User: The target is a bacterial MIP18 family-like domain-containing protein, possibly just one domain of it, and the binder is a nanobody.

Target sequence: MDAIMKKKLQSVLERVKDPETNLAISELGLVERFRYHPAQNKLSVFLNPVRPGKVCCSIISSLLLSSTLKDLMNELHKEFPDLYLERAQ

Starting nanobody: QVQLQESGGGLVQAGGSLRLSCAASGQTGSLRIMGWFRQAPGKEREFVALIFLGVGKTYYADSVQGRFTISRDNAETTVYLQMNSLKPEDTAVYYCAALPAGARISEESFAYWGQGTQVTVSS

Where is the site?

Expert: It spans target residues Pro19 to Leu23, Ser26 to Gly29, Asn48, and much of Gly53 to Ser62, a mix of loops and helices. Numbering is sequential along each chain, not an antibody scheme. All structures here, and all verdicts on binding, come from computation rather than measurement.

User: The starting nanobody, our initial reference, has no reliable pose, so no contacts can be assigned. Is Y59D+R104N+F110D, across CDR2 and CDR3, a predicted improvement or regression?

Expert: A regression. The pose stays unresolved. Replacing two aromatics with acids may remove useful packing surface, but the substitutions can't be judged separately.

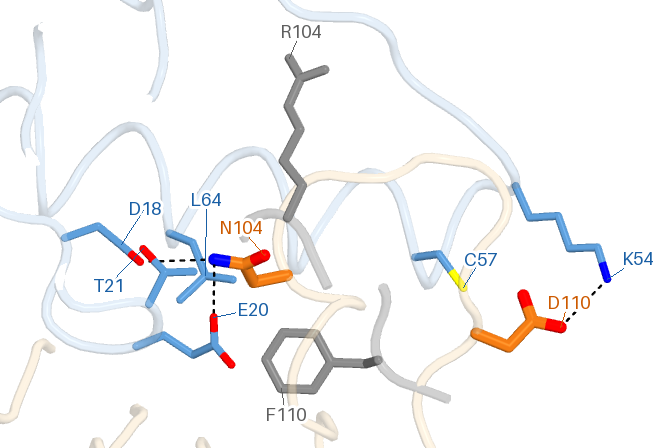
R104N and F110D, designs overlaid, near target Glu20, Thr21 and Lys54, with old side chains gray, new ones orange and target residues blue. Each close-up shows one of several predicted models, with close polar atoms joined by dashes; only those that persist from model to model count as bonds in the text.

User: Is Y59A+E107A+F110D, in the same two loops, expected to increase affinity?

Expert: No, a decrease is expected. Again no dependable pose emerges, so contacts offer no explanation.

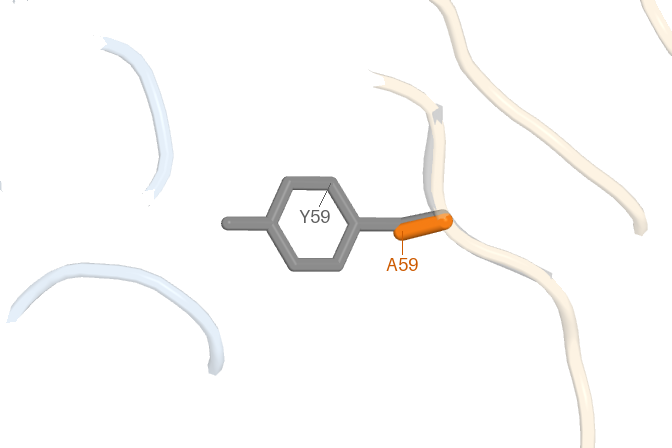
Y59A, designs overlaid, with no target residue close enough to draw.

User: I'm worried that I105Y, putting a ring into CDR3, might wreck binding. Should I be?

Expert: Yes, binding is predicted to worsen. Neither the isoleucine nor the tyrosine can be placed with confidence, so the cause is unclear.

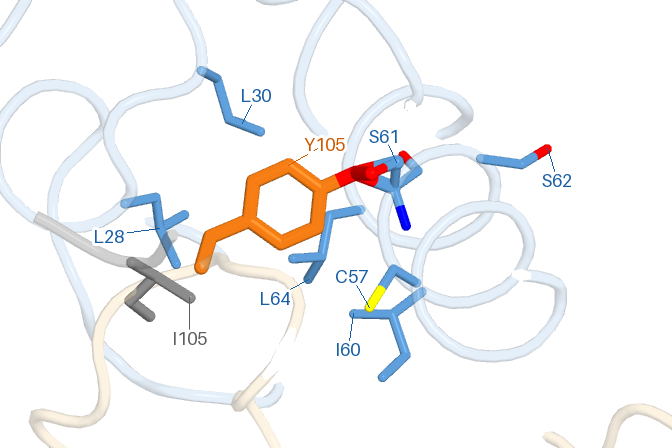
I105Y near target Leu28, Leu30 and Ile60.

User: True or false: R104Y+I105F+S106R, three neighbors in CDR3, changes predicted binding very little.

Expert: False; it deteriorates. This bulkier loop still finds no convincing position, and the starting design remains the reference.

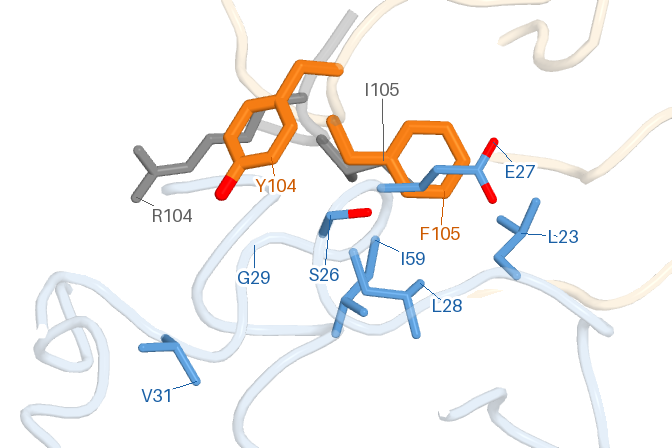
I105F and R104Y near target Glu27, Leu28 and Ile59.

User: F52I swaps a CDR2 ring, with no assignable contacts, for a branched aliphatic side chain. Improvement or regression?

Expert: A large predicted improvement, and this design becomes the reference. A credible pose appears, with binder Ile52 resting against target Thr21 and Leu23. Isoleucine probably fits a small nonpolar patch where phenylalanine is too bulky.

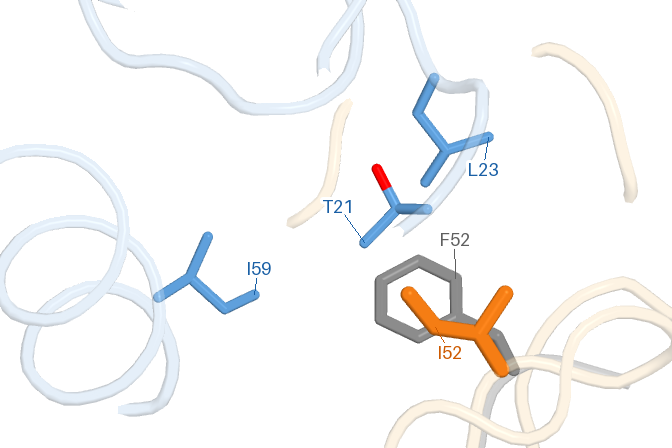
F52I with target Thr21, Leu23 and Ile59.

User: Now K57P+Y59V+S106F. In CDR2, Lys57 forms a salt bridge with target Glu20 and touches Thr21, while Tyr59 lies against target Thr21, Ser58 and Ile59. Ser106 in CDR3 grazes target Val55. Is affinity expected to rise?

Expert: No, a large drop is expected, and the pose becomes unreliable. Proline cannot keep the salt bridge and valine covers less surface than tyrosine, though any of the three substitutions could be responsible.

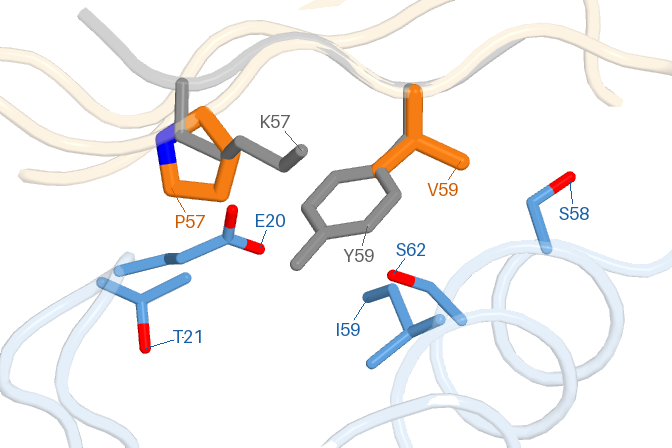
Y59V and K57P, designs overlaid, with target Glu20, Thr21, Ser58 and Ile59.

User: Binder Glu107, in CDR3, sits against target Lys54 and Val55 and pairs with the lysine's charge. Should I worry about E107D?

Expert: No, predicted binding is about the same, so the reference stays. Asp107 touches both residues but trades the salt bridge for a hydrogen bond to the target's Val55 backbone, while binder Tyr59 leaves target Thr21. Gains and losses may roughly cancel.

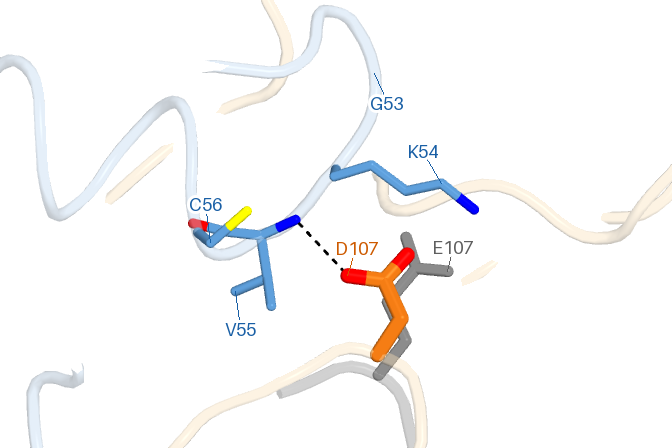
E107D with target Gly53, Lys54, Val55 and Cys56.

User: Binder Leu50, in CDR2, only brushes target Val55 and Ile59. True or false: L50I changes predicted binding very little.

Expert: True, and it isn't carried forward. Ile50 packs against target Val55, while framework Phe47 gains contact with target Ser58 and loses its backbone hydrogen bond to Gly53. Either aliphatic isomer seems to suit this nonpolar spot.

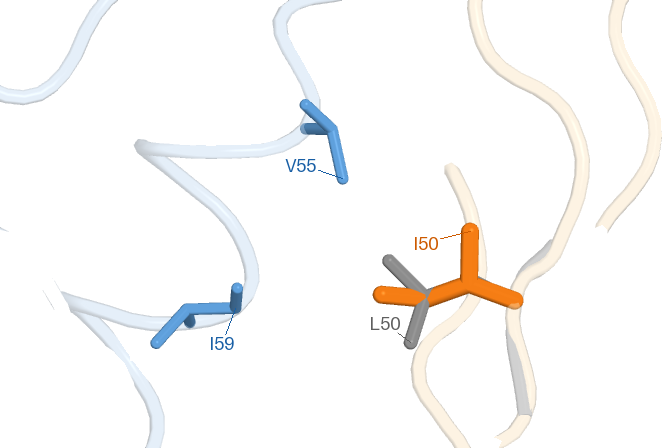
L50I with target Val55 and Ile59.

User: Binder Arg104, in CDR3, leans on target Gly29. Is R104H an improvement or a regression?

Expert: A predicted regression. His104 lies against target Glu27 instead. A rigid ring may fit poorly at this edge of the site, though that shift alone doesn't explain the decline.

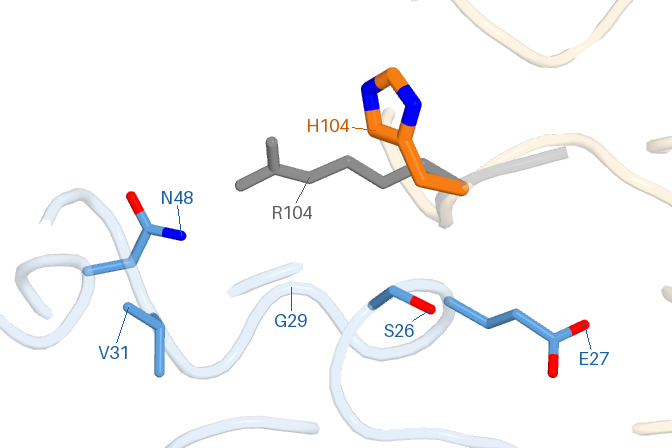
R104H with target Ser26, Glu27, Gly29 and Asn48.

User: I52L+K57H+R104Q alters the binder residues touching target Thr21 and Leu23, bridging to Glu20, and resting on Gly29, respectively. Is an affinity increase expected?

Expert: No, a steep decrease, with no trustworthy pose. Histidine is shorter than lysine and mostly neutral, so it would replace the salt bridge poorly, but the other two substitutions may matter as much.

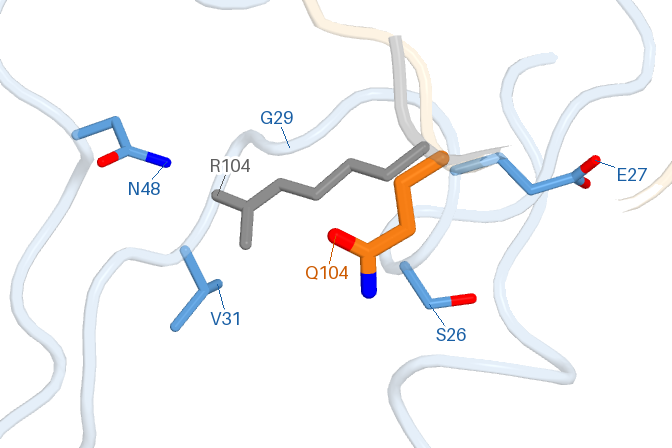
R104Q, designs overlaid, with target Ser26, Glu27, Gly29 and Asn48.

User: L50H puts a polar ring where leucine lightly meets target Val55 and Ile59. Might that wreck binding?

Expert: It is predicted to weaken it. His50 packs against both residues and binder Phe110 reaches target Val55. However, binder Tyr59 loses target Thr21, and framework Tyr60 loses its backbone hydrogen bond to target Ser58. Histidine probably suits these greasy neighbors poorly and nudges the adjacent strand, so added contact needn't help.

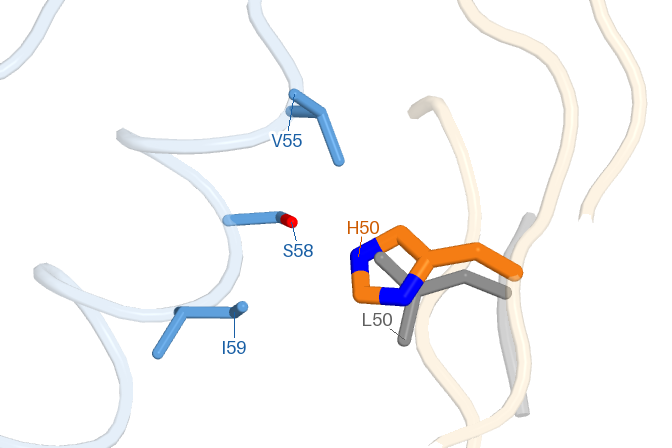
L50H with target Val55, Ser58 and Ile59.

User: Next is I33V+V55L+A103G. Ile33 in CDR1 has no stable target contact, the binder's own Val55 in CDR2 touches target Thr21, and Ala103 in CDR3 skims target Glu27. True or false: predicted binding hardly changes.

Expert: False; it improves, making this the reference. Binder Leu55 spans target Glu20, Thr21 and Asn22, and binder Lys57 adds packing against Glu20. Val33 still makes no steady contact, and Gly103 still skims target Glu27. Three contacts go: binder Phe47's hydrogen bond to target Gly53, Tyr59's packing on target Thr21, and Ile105's on target Leu28. Leucine's longer reach is a plausible source of the gain, but no design isolates it.

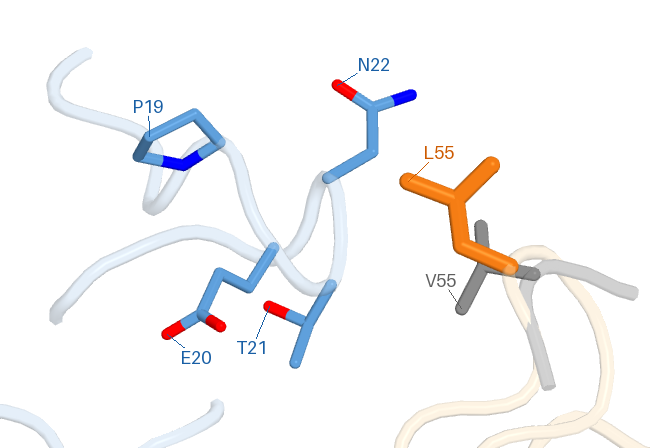
V55L with target Pro19, Glu20, Thr21 and Asn22.

User: Binder Ile52 still sits against target Thr21 and Leu23. Is I52Y an improvement or a regression?

Expert: A large predicted regression, leaving no reliable pose. That echoes the original phenylalanine and suggests there is too little room for an aromatic ring.

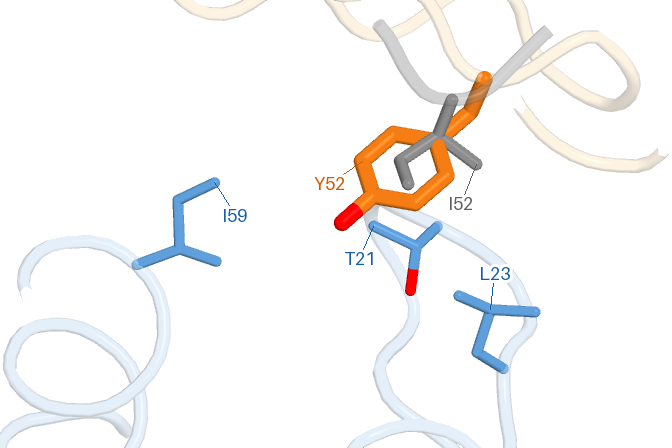
I52Y with target Thr21, Leu23 and Ile59.

User: Consider R32Q+L50A+E107D. Arg32, in CDR1, touches target Leu23 and forms a salt bridge with Glu27. Leu50 meets target Val55. Glu107 contacts target Lys54 and Val55, hydrogen bonding to the valine's backbone. Is affinity expected to increase?

Expert: No, it is expected to fall sharply, and the pose is uncertain. E107D alone was neutral in an earlier reference, so suspicion falls more on losing arginine's charge or leucine's bulk.

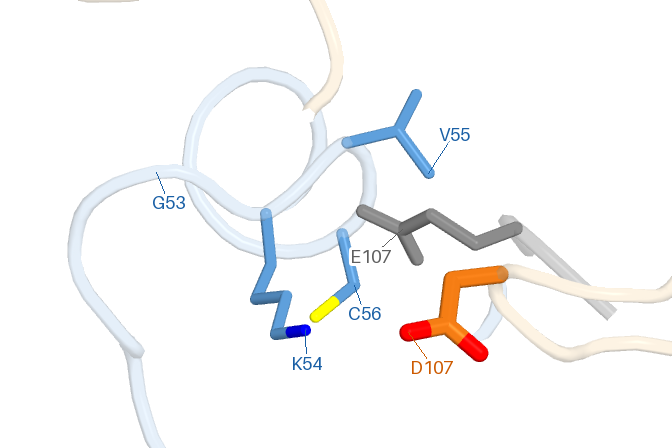
E107D, designs overlaid, with target Gly53, Lys54, Val55 and Cys56.

User: I'm worried about R104Y, replacing the arginine that rests on target Gly29. Should I be?

Expert: Yes, binding is predicted to be much worse. Tyr104 lies against target Leu28 and Gly29, but binder Arg32 loses its salt bridge with target Glu27. As with histidine, a ring may keep this loop from seating well.

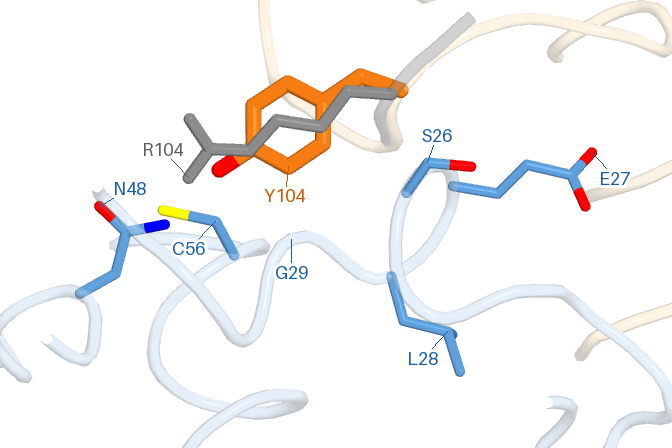
R104Y with target Glu27, Leu28, Gly29 and Asn48.

User: R32H+L50Y+I52T changes the binder's contacts with target Leu23 and Glu27, with Val55, and with Thr21 and Leu23, respectively. True or false: predicted binding barely moves.

Expert: False; it deteriorates greatly, and no firm pose remains. The design gives up a positive charge, enlarges position 50 and makes position 52 more polar. Each could hurt, and their effects can't be separated.

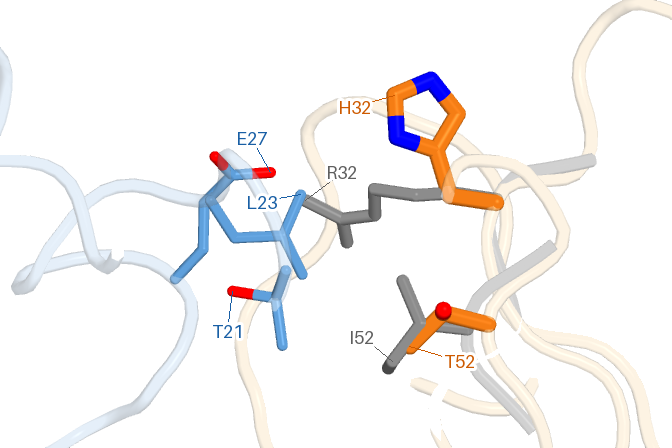
R32H and I52T, designs overlaid, with target Thr21, Leu23 and Glu27.

User: Binder Tyr59 now lies along target Ser58, Ile59 and Ser62. Is Y59N an improvement or a regression?

Expert: A large predicted regression, with the pose no longer dependable. Small, polar asparagine probably cannot cover that helical surface as the broad tyrosine ring does.

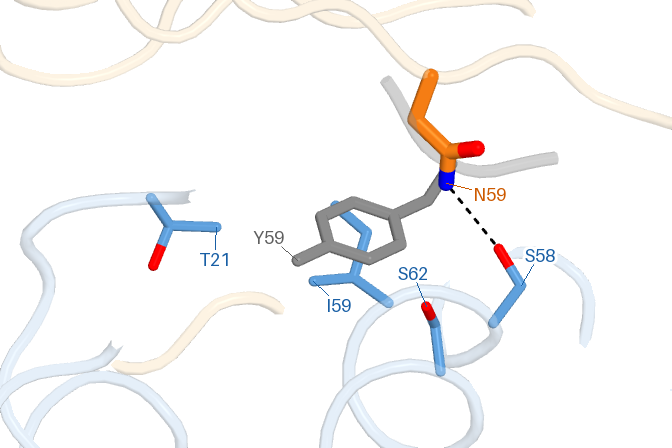
Y59N with target Thr21, Ser58, Ile59 and Ser62.

User: Is R104N, on its own, expected to increase affinity? The arginine's contact is still target Gly29.

Expert: Yes, an increase is expected, and this becomes the reference. Asn104 only grazes target Ser26 to Gly29, but its neighbors engage. Binder Gly102 hydrogen bonds through its backbone to target Glu27, and binder Ser106 bonds to the target's Leu28 backbone and packs against Gly29. Binder Arg32 loses target Leu23, and binder Glu107 loses its packing on target Lys54 and its hydrogen bond to Val55.

A small, ringless side chain probably lets CDR3 settle closer. The same substitution was in the poorer Y59D+R104N+F110D design, so its value seems to depend on the rest of the binder.

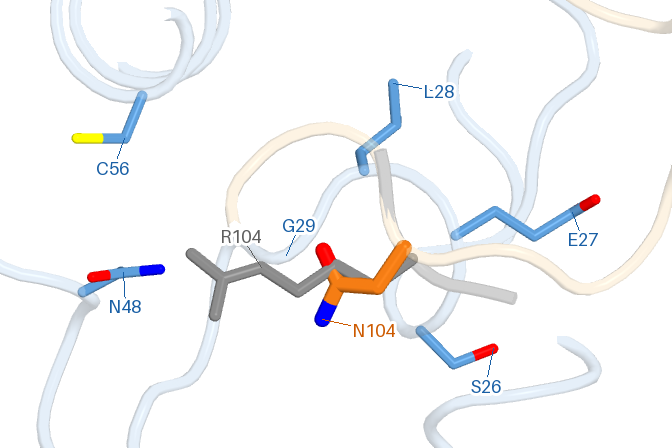
R104N with target Ser26, Glu27, Leu28 and Gly29.

User: Which design is best overall?

Expert: That one, carrying I33V+F52I+V55L+A103G+R104N. Its predicted binding is far better than the starting nanobody's, although the modelled interface is only moderately confident.

Final sequence: QVQLQESGGGLVQAGGSLRLSCAASGQTGSLRVMGWFRQAPGKEREFVALIILGLGKTYYADSVQGRFTISRDNAETTVYLQMNSLKPEDTAVYYCAALPAGGNISEESFAYWGQGTQVTVSS

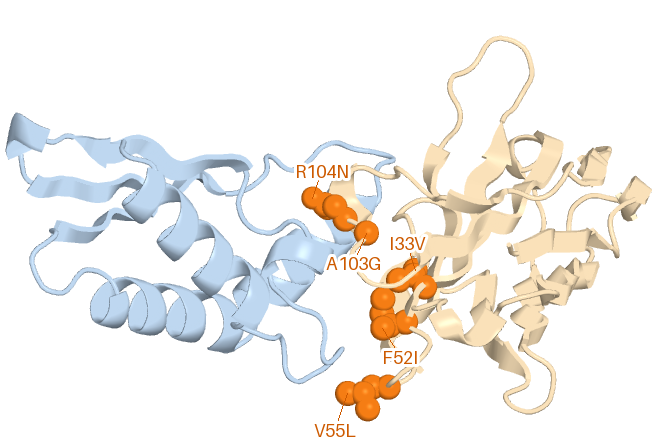
The whole final complex, target pale blue and binder pale orange, with side chains that differ from the start as orange spheres.

User: What does this target want from a binder?

Expert: In CDR2, the predictions favor compact aliphatic side chains: isoleucine at 52 against target Thr21 and Leu23, and leucine or isoleucine at 50 against target Val55. They favor keeping Tyr59's ring on the target helix around Ile59. Binder Leu55 and Lys57 cover target Glu20 and Thr21, with lysine supplying a salt bridge, though neither position was changed alone.

In CDR3, they favor a small polar residue, asparagine, at 104. Around it, binder Gly102 and Ile105 hydrogen bond through their backbones to target Glu27, and Ser106 bonds to the target's Leu28 backbone. Binder Ile105 also packs against target Ile59, and binder Glu108 bonds to the target's Val55 backbone. From the framework, Phe37 and Phe47 add nonpolar cover for target Val55, while the Phe47 and Tyr60 backbones bond to target Gly53 and Ser58.

The predictions argue against rings at binder positions 52 and 104, histidine at 50, and shrinking Tyr59 to a small polar residue. They also suggest caution with Arg32 and Lys57, since every design replacing either lost its pose, though always alongside other substitutions.